User: The target is a hemerythrin-like domain-containing protein from Nitrosomonas: MHAVQRQLHTDHYHLQRLLNCLSHEIDCYDYDSHENADLTVILSALDYVHDYPDKWHHPAEDVIFCKLQQKDVKECPLIEQLKSEHREILQATRTIYELFNMAAEDCIVPAYQLLETTRHYIALQRQHIHKENEYIYPLMNKVFTDQEWDAIENAVKIRNDPLFTRQSKKEYEMLYHYIFDLEAHKNH

The starting minibinder is: MTERERRASERFLRAARRHGYTIDDIPELAAQFGLEILASRRRGLTLYRTAEGNIYFFRLRER

Structure prediction before any mutation:
């Protein structure tokens, strides 16, 4: 498997971990629970999605998806839908970040509106990842030659994940440890 | 949000700011304005219910 393919798969695995954390945080508001919901974690998670999935992962996929469409595969309509979802996700990330930030700055926000919007966003991301993993990534693996993969790698220039790495960027160190601790508790 | 809810919420938030945002005092303070605290989080959003029964978020800033 080529390095760019490995990175794209790894990005999806890591993004699912991030989405699980976000889902956990907003679920803490659904019931009379004394569990903590942490606004800093929520905002940091959304900053991460903007900084890496939205800035590198989706644009890198768009390049590859355009090359895949040039192969005249029957999946071209699904590929076009997924490219459109990248734009929808980008806008949705910014929208819910602004809603949480408004609440953080003493703006009063209807609770169910914020939570429902965030749940819809998480579902959009999960369904998007699922469609790519199930239908598009296997197709990419099948139709591109090694030479085409080398050209793709040069075109998209792999960027390291700033959160899920041995040397997380400083602004994401707390989020990384929070996710790790949360996963350790849930696995008990 | 009704005008009554907005007025009560704004008065409560102003009073909370004057008292320095202590989490231990927030339920009693909110009650003085007809608000019920449902969840209060040091690092998160505070969930409250109005006299009309609607539920809202705000952030209680820490020092």
């Amino acid at each position: 498997m080529h390095a760019v393919q490995r990175q794209l798969h790894t990005d999806h695995y890591h993004l699912q971990r991030l989405l699980n954390c976000l889902s956990h945080e907003i679920d803490c508001y659904d019931y009379d629970s004394h569990e903590n919901a942490d606004l800093t974690v929520i905002l940091s998670a959304l900053d991460y999605v903007h900084d890496y999935p939205d800035k590198w992962h989706h644009p890198a996929e768009d390049v590859i998806f355009c090359k895949l469409q040039q192969k005249d595969v029957k999946e071209c309509p699904l590929i076009e839908q997924l490219k459109s979802e990248h734009r929808e996700i980008l806008q949705a990330t910014r929208t819910i970040y602004e809603l949480f930030n408004m609440a953080a700055e003493d703006c009063i926000v209807p609770a169910y509106q914020l939570l429902e919007t965030t749940r819809h966003y998480i579902a959009l991301q999960r369904q998007h990842i699922h469609k790519e993993n199930e239908y598009i990534y296997p197709l990419m693996n099948k139709v591109f030659t090694d030479q085409e993969w080398d050209a793709i790698e040069n075109a998209v220039k792999i960027r390291n994940d700033p959160l899920f790495t041995r040397q997380s960027k400083k602004e994401y160190e707390m989020l990384y440890h929070y996710i790790f601790d949360l996963e350790a508790h849930k696995n008990h | 949000m009704t005008e009554r809810e907005r007025r009560a919420s704004e008065r409560f938030l102003r009073a909370a700011r004057r008292h320095g945002y202590t989490i231990d005092d927030i339920p009693e303070l909110a009650a003085q304005f007809g608000l019920e605290i449902l969840a209060s989080r040091r690092r998160g959003l505070t969930l409250y219910r109005t006299a009309e029964g609607n539920i809202y978020f705000f952030r209680l800033r820490e020092r």

Advisor: All structures and binding outcomes here are computed predictions, with no experiment behind them.

User: Would F57N help or hurt the interaction with the target?

Advisor: It is predicted to hurt. A small amide replaces an aromatic ring on the binder's third strand. Neither design docks reliably, so contacts cannot explain the difference. The start remains the reference, meaning the best design so far.

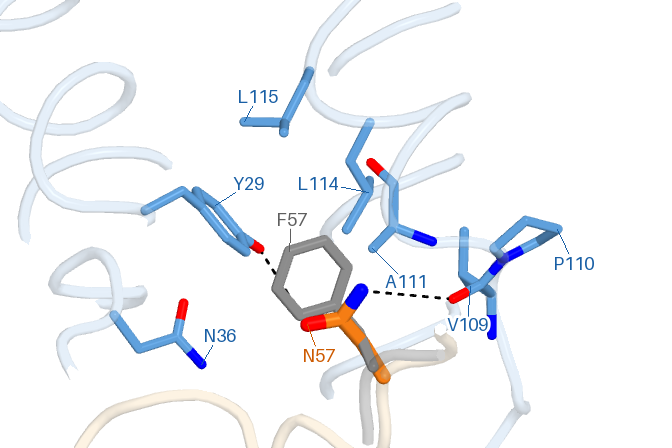
F57N near target Ala111, Leu114 and Leu115, with the old side chain gray, the new one orange and target residues blue. Dashes in these pictures mark polar contacts in a single prediction; some don't hold up in repeat predictions, and the text doesn't count them.

User: Is the binder worse than the reference after L45Y?

Advisor: Yes, it is expected to bind worse. This loop position gains a larger, more polar side chain, but the binder's placement is still uncertain and the cause is unclear.

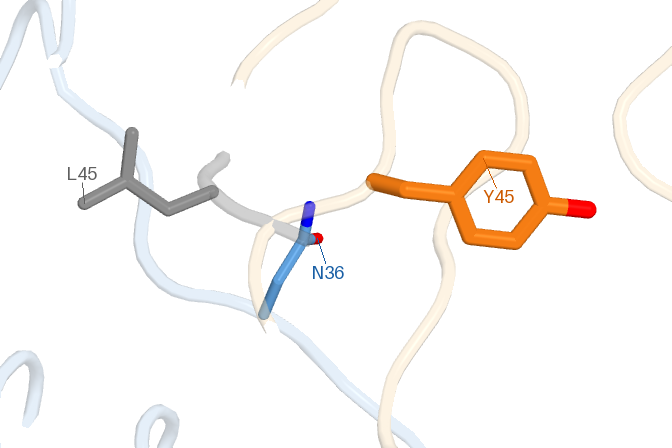
L45Y near target Asn36, with the old binder laid onto the new pose.

User: How do L47T and I55E together affect binding?

Advisor: Favourably: predicted binding improves, and this variant becomes the reference. A definite pose emerges, with binder Thr47 on the second strand grazing target Tyr29 and Ala111. Binder Glu55, on the third, forms a backbone-to-backbone hydrogen bond with target Ala111. That bond does not use the acidic side chain, and neither substitution can be credited alone.

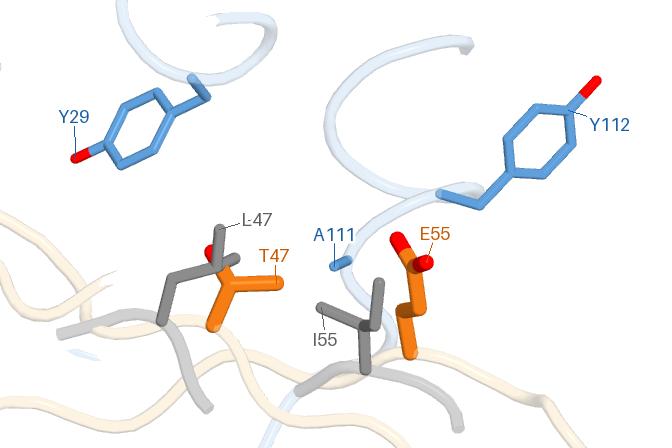
I55E and L47T with target Tyr29, Ala111 and Tyr112.

User: Would S9E help or hurt?

Advisor: It hurts greatly in the prediction. Ser9, in the binder's first helix, lightly contacts target Ile108, and with glutamate the pose becomes uncertain. A longer, charged side chain may be unwelcome beside that hydrophobic residue.

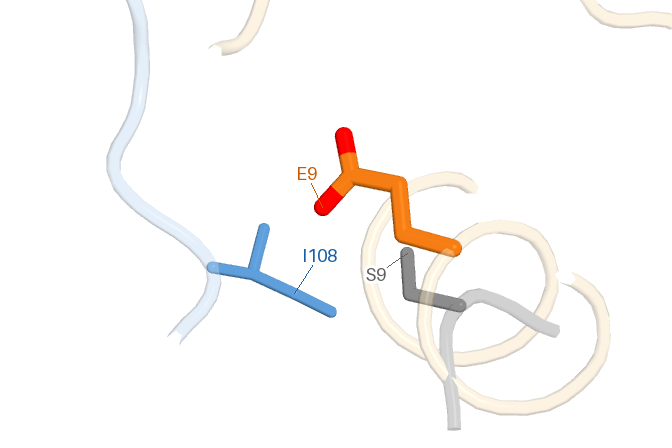
S9E with target Ile108.

User: Is the binder worse after Y48V and F57E?

Advisor: Yes, predicted binding is far worse. In the reference, binder Tyr48 on the second strand rests against target Ile108. Binder Phe57 nestles among target Tyr29, Ala111, Leu114 and Leu115, while its backbone bonds to that of target Val109. The variant has no dependable pose. Burying a charge in that patch is a plausible cost, though the two substitutions are not separated.

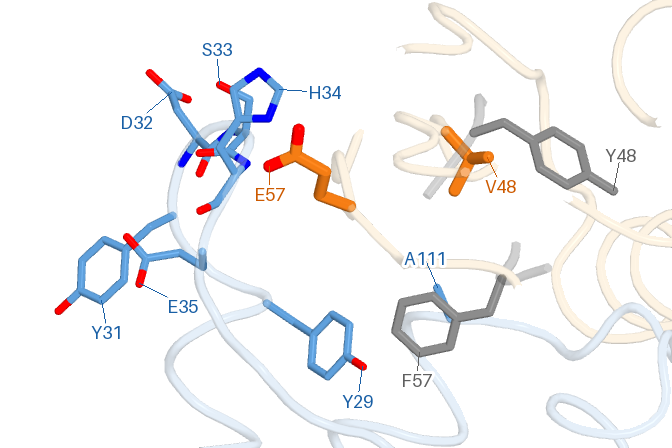
F57E and Y48V laid onto the earlier pose, near target Tyr29, Tyr31 and Ala111.

User: Characterise the effect of G44D with Y48F.

Advisor: Unfavourable: modelled binding suffers. The binder's loop residue Gly44 skims target Tyr29, Ala37 and Leu39, and its Tyr48 meets target Ile108. The variant cannot be placed reliably. Aspartate may crowd or constrain the loop, or the lost tyrosine hydroxyl may matter.

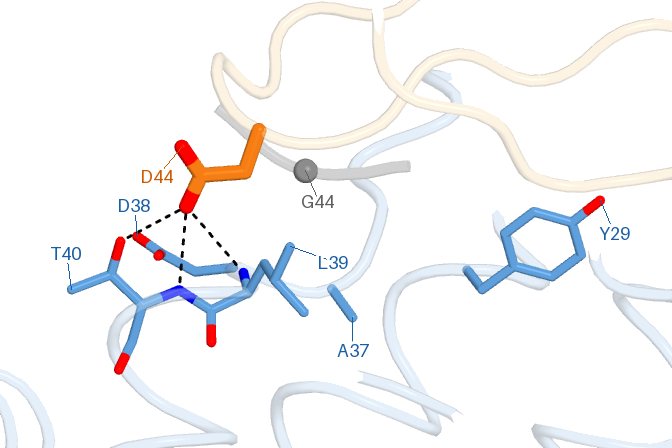
G44D with target Tyr29, Ala37, Asp38 and Leu39.

User: Would S9L with R41F help or hurt?

Advisor: The pair is expected to hurt. Binder Ser9 only brushes target Ile108, but Arg41, in a binder loop, lies against target Tyr29 and hydrogen-bonds to the backbone of target Cys28 and Tyr29. Docking becomes uncertain, perhaps because a phenylalanine side chain cannot donate such bonds, though the bulkier leucine could contribute.

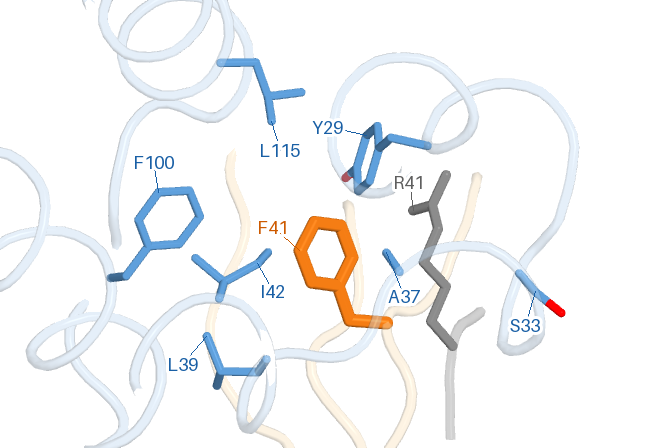
R41F with target Tyr29, Leu39, Phe100 and Leu115.

User: Is the binder worse after A39S and R41W?

Advisor: Yes, it is computed to bind far worse. Binder Ala39, on the first strand, has no lasting target contact, whereas tryptophan replaces the arginine that bonds to target Cys28 and Tyr29. No clear pose remains. Losing that arginine may be responsible, but the serine cannot be excluded.

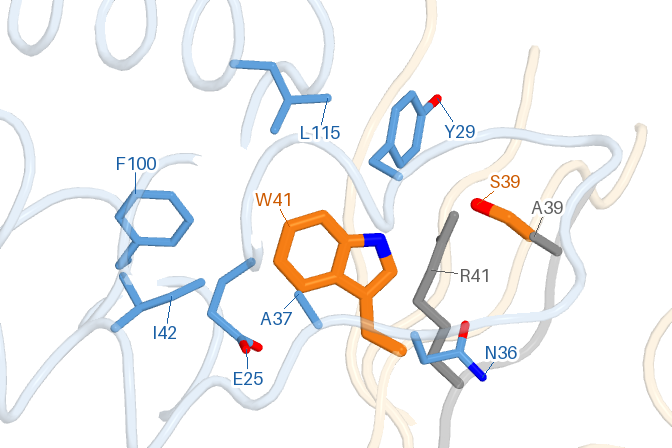
R41W and A39S with target Glu25, Tyr29, Asn36 and Phe100.

User: What is the effect of G34D with I37E?

Advisor: Strongly unfavourable: predicted binding falls sharply. Neither binder Gly34, in a loop, nor Ile37, on its first strand, steadily contacts the target, so contacts do not explain the loss of a reliable pose. The added acids might disturb the binder's own fold.

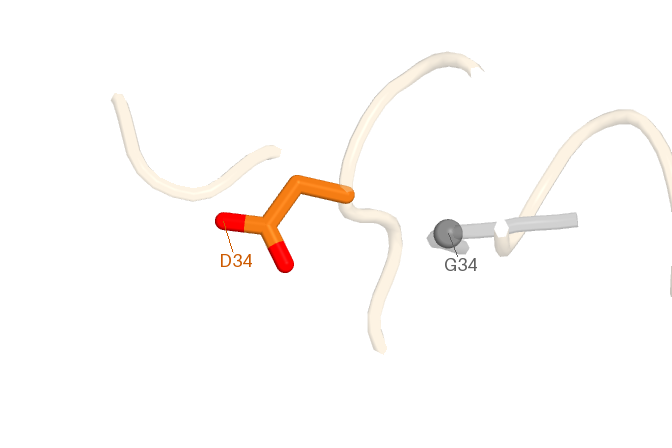
G34D, with no target residue close enough to be drawn.

User: Would R41Y alone help or hurt?

Advisor: It hurts predicted binding. The arginine that bonds to the backbone of target Cys28 and Tyr29 is gone, and placement becomes doubtful. All three variants with a ring here fare worse, suggesting that aromatic bulk cannot replace those hydrogen bonds in this pose.

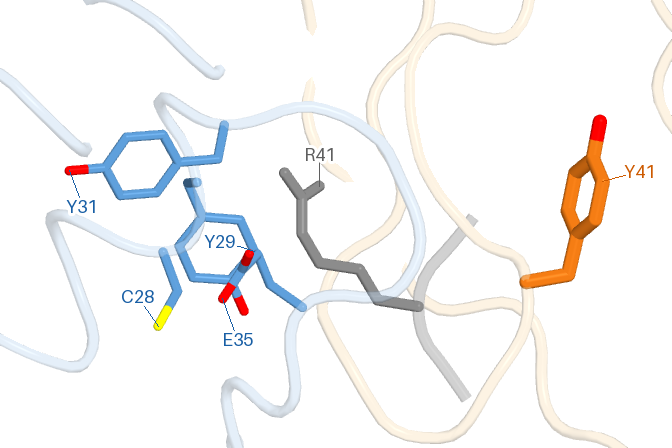
R41Y laid onto the earlier pose, with target Cys28, Tyr29, Tyr31 and Glu35.

User: Is the binder worse after Y56V?

Advisor: Yes, far worse in the prediction. Tyr56, on the binder's third strand, lies across target Ile108, Val109 and Pro110. Valine suits strands but is probably too short to cover that surface, and the variant finds no convincing pose.

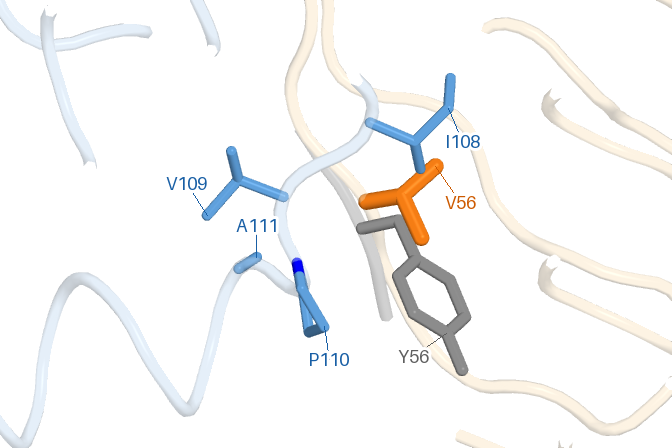
Y56V with target Ile108, Val109, Pro110 and Ala111.

User: Characterise the effect of L13T with R43L.

Advisor: Strongly favourable: predicted binding improves greatly, making this the reference. Binder position 13, in the first helix, contacts target Ile108 before and after. In the binder's loop, Arg43 has a salt bridge to target Asp38 and a backbone bond to target Leu39, whereas Leu43 settles against target Glu25, Ile26 and Phe100.

The pose shifts. Binder Arg41 loses its bond to target Cys28 and its packing against target Tyr29, and binder Leu45 loses its backbone bond to that tyrosine. Meanwhile, binder Arg42 gains a hydrogen bond to the backbone of target Ile26 and leans on target Tyr29 and Leu115. A new hydrophobic anchor plausibly reseats the loop, although neither substitution is tested alone.

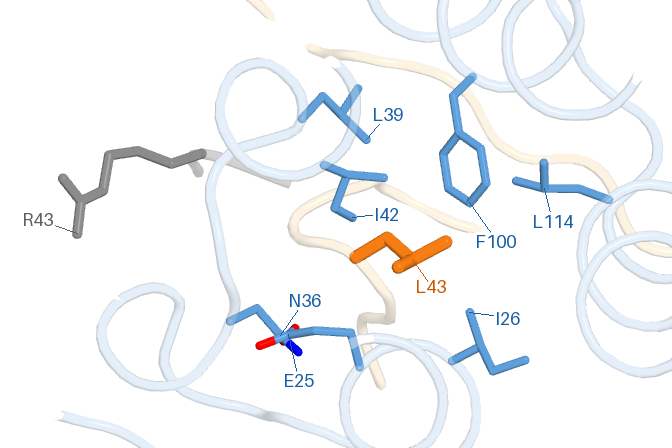
R43L near target Glu25, Ile26, Leu39 and Phe100, with the old binder laid onto the new pose.

User: Would R59K help or hurt?

Advisor: It is modelled to hurt. The binder's loop residue Arg59 presses against target Ala104 and hydrogen-bonds to its backbone, while lysine only grazes target Ala103, Ala104 and Asp106. The charge is unchanged, so arginine's broad, hydrogen-bonding tip probably makes the difference.

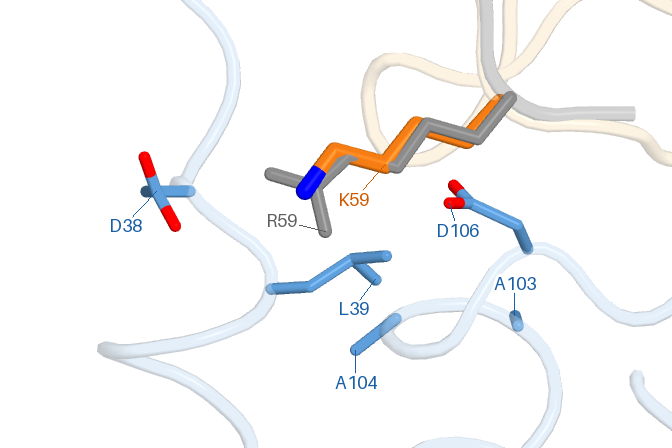
R59K with target Ala103, Ala104 and Asp106.

User: Is the binder worse after T47L?

Advisor: No, it is predicted to bind better and becomes the reference. Binder Thr47 has no steady contact in the shifted pose, whereas the restored leucine reaches target Tyr29, probably offering the ring a better nonpolar partner. Elsewhere, binder Arg17 gains packing and a salt bridge with target Asp106, and the backbone of binder Arg41 bonds to target Asn36.

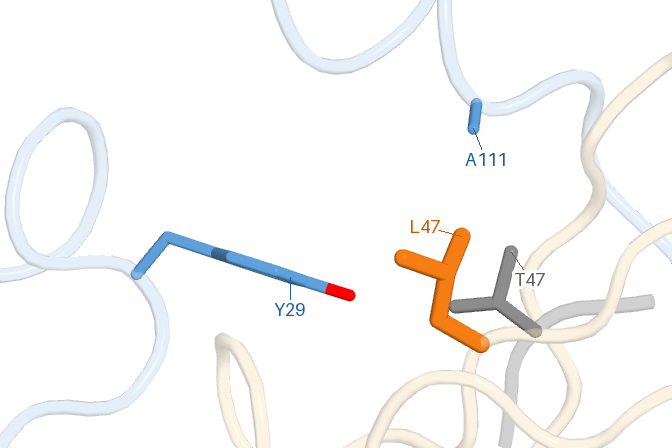
T47L with target Tyr29 and Ala111.

User: How does Y48R affect binding?

Advisor: Very unfavourably: computed binding suffers badly. Binder Tyr48 now only brushes target Ile108, which hardly explains why arginine leaves no trustworthy pose. The ring may instead support the binder's own structure.

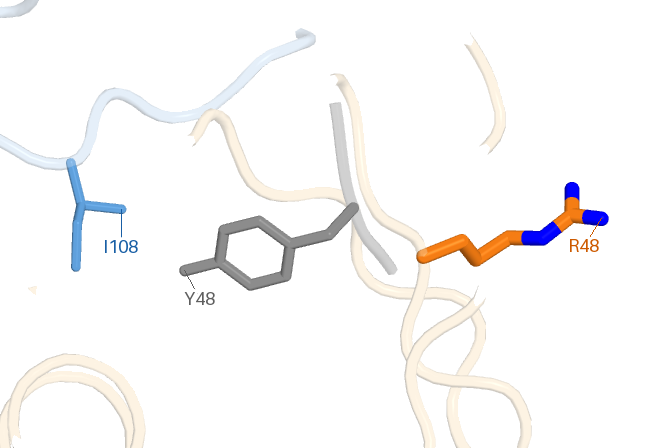
Y48R laid onto the earlier pose, with target Ile108.

User: Would E62V help or hurt?

Advisor: It is predicted to help, and this variant becomes the reference. Neither glutamate nor valine at this loop position near the binder's C-terminus keeps in touch with the target, so the contacts leave the gain unexplained.

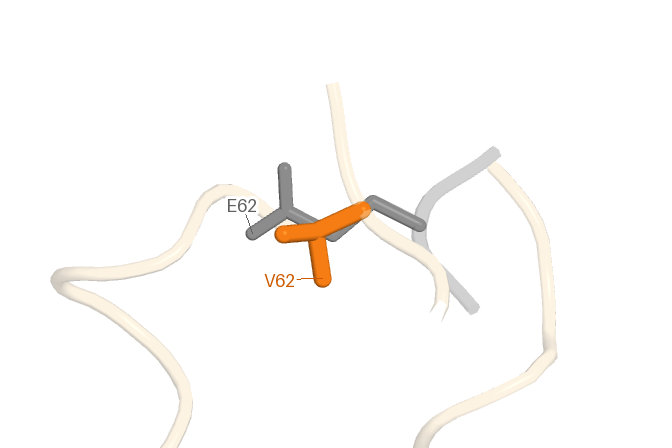
E62V, with no target residue close enough to be drawn.

User: Is the binder worse after A39L and L43D?

Advisor: Yes, it is expected to bind far worse. Binder position 39 trades a glancing contact with target Tyr31 for packing against target Tyr29. Binder Leu43 fits against target Glu25, Ile26 and Phe100, whereas Asp43 bonds to the backbone of target Leu39 and sits near the like charge of target Asp38.

The pose shifts, bringing binder Leu45 and Phe57 against target Tyr29. Binder Arg41 loses its bond to the backbone of target Asn36, and binder Arg42 loses its bond to target Ile26 and its packing with target Leu115. Swapping a hydrophobic anchor for charge repulsion is a likely cause, though A39L may share the blame.

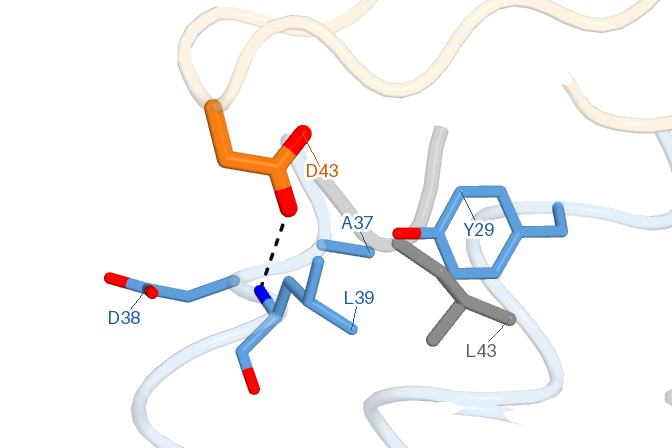
L43D near target Tyr29, Ala37, Asp38 and Leu39, with the old binder laid onto the new pose.

User: Characterise the effect of L38D.

Advisor: Strongly unfavourable: predicted binding drops steeply. Leu38, on the binder's first strand, just reaches target Tyr31, too little to explain why docking becomes unreliable. Aspartate generally suits strands poorly and may weaken this one.

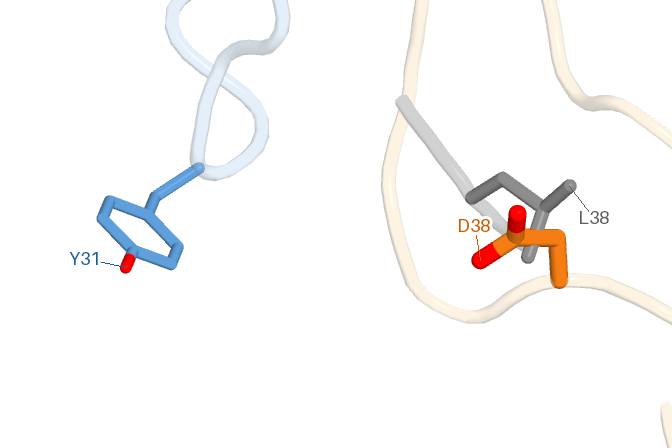
L38D with target Tyr31.

User: Which design is best overall?

Advisor: The one carrying L13T, R43L, I55E and E62V, with the original Leu47 restored. It has a confident modelled interface and is predicted to bind far better than the start: MTERERRASERFTRAARRHGYTIDDIPELAAQFGLEILASRRLGLTLYRTAEGNEYFFRLRVR

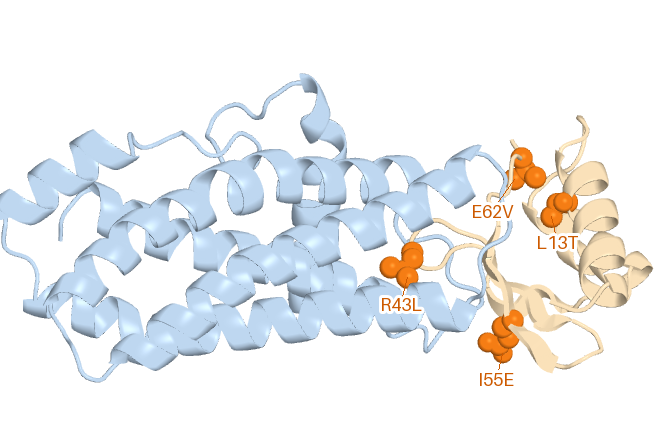
The final complex, with the target pale blue, the binder pale orange and side chains that differ from the start as orange spheres.

User: What does this target want from a binder?

Advisor: The predictions favour a strand that combines backbone pairing with aromatic side chains. Binder Glu55 and Phe57 bond through their backbones to target Ala111 and Val109. Binder Tyr56 covers target Ile108 and Pro110, and binder Phe57 covers target Ala111, Leu114 and Leu115. Binder Thr13 adds packing against target Ile108.

They also favour a hydrophobic loop, with binder Leu43 against target Ile26 and Phe100, and binder Leu45 against target Leu39, Phe100 and Ala103. Arginines supply the surrounding polar contacts: binder Arg41, Arg42 and Arg59 bond to the target backbone at Asn36, Ile26 and Ala104 respectively, while binder Arg17 and Arg61 form salt bridges with target Asp106. Leucine at binder position 47 and valine at 62 are preferred too, although neither is among the final interface's main contacts.

On the binder, the predictions argue against shrinking Tyr56 or Phe57, replacing Arg41 with a ring or Arg59 with lysine, and placing an acid at 9 or 38 or arginine at 48. An acid at 43 or 57 also looks unfavourable, though that evidence comes only from paired substitutions.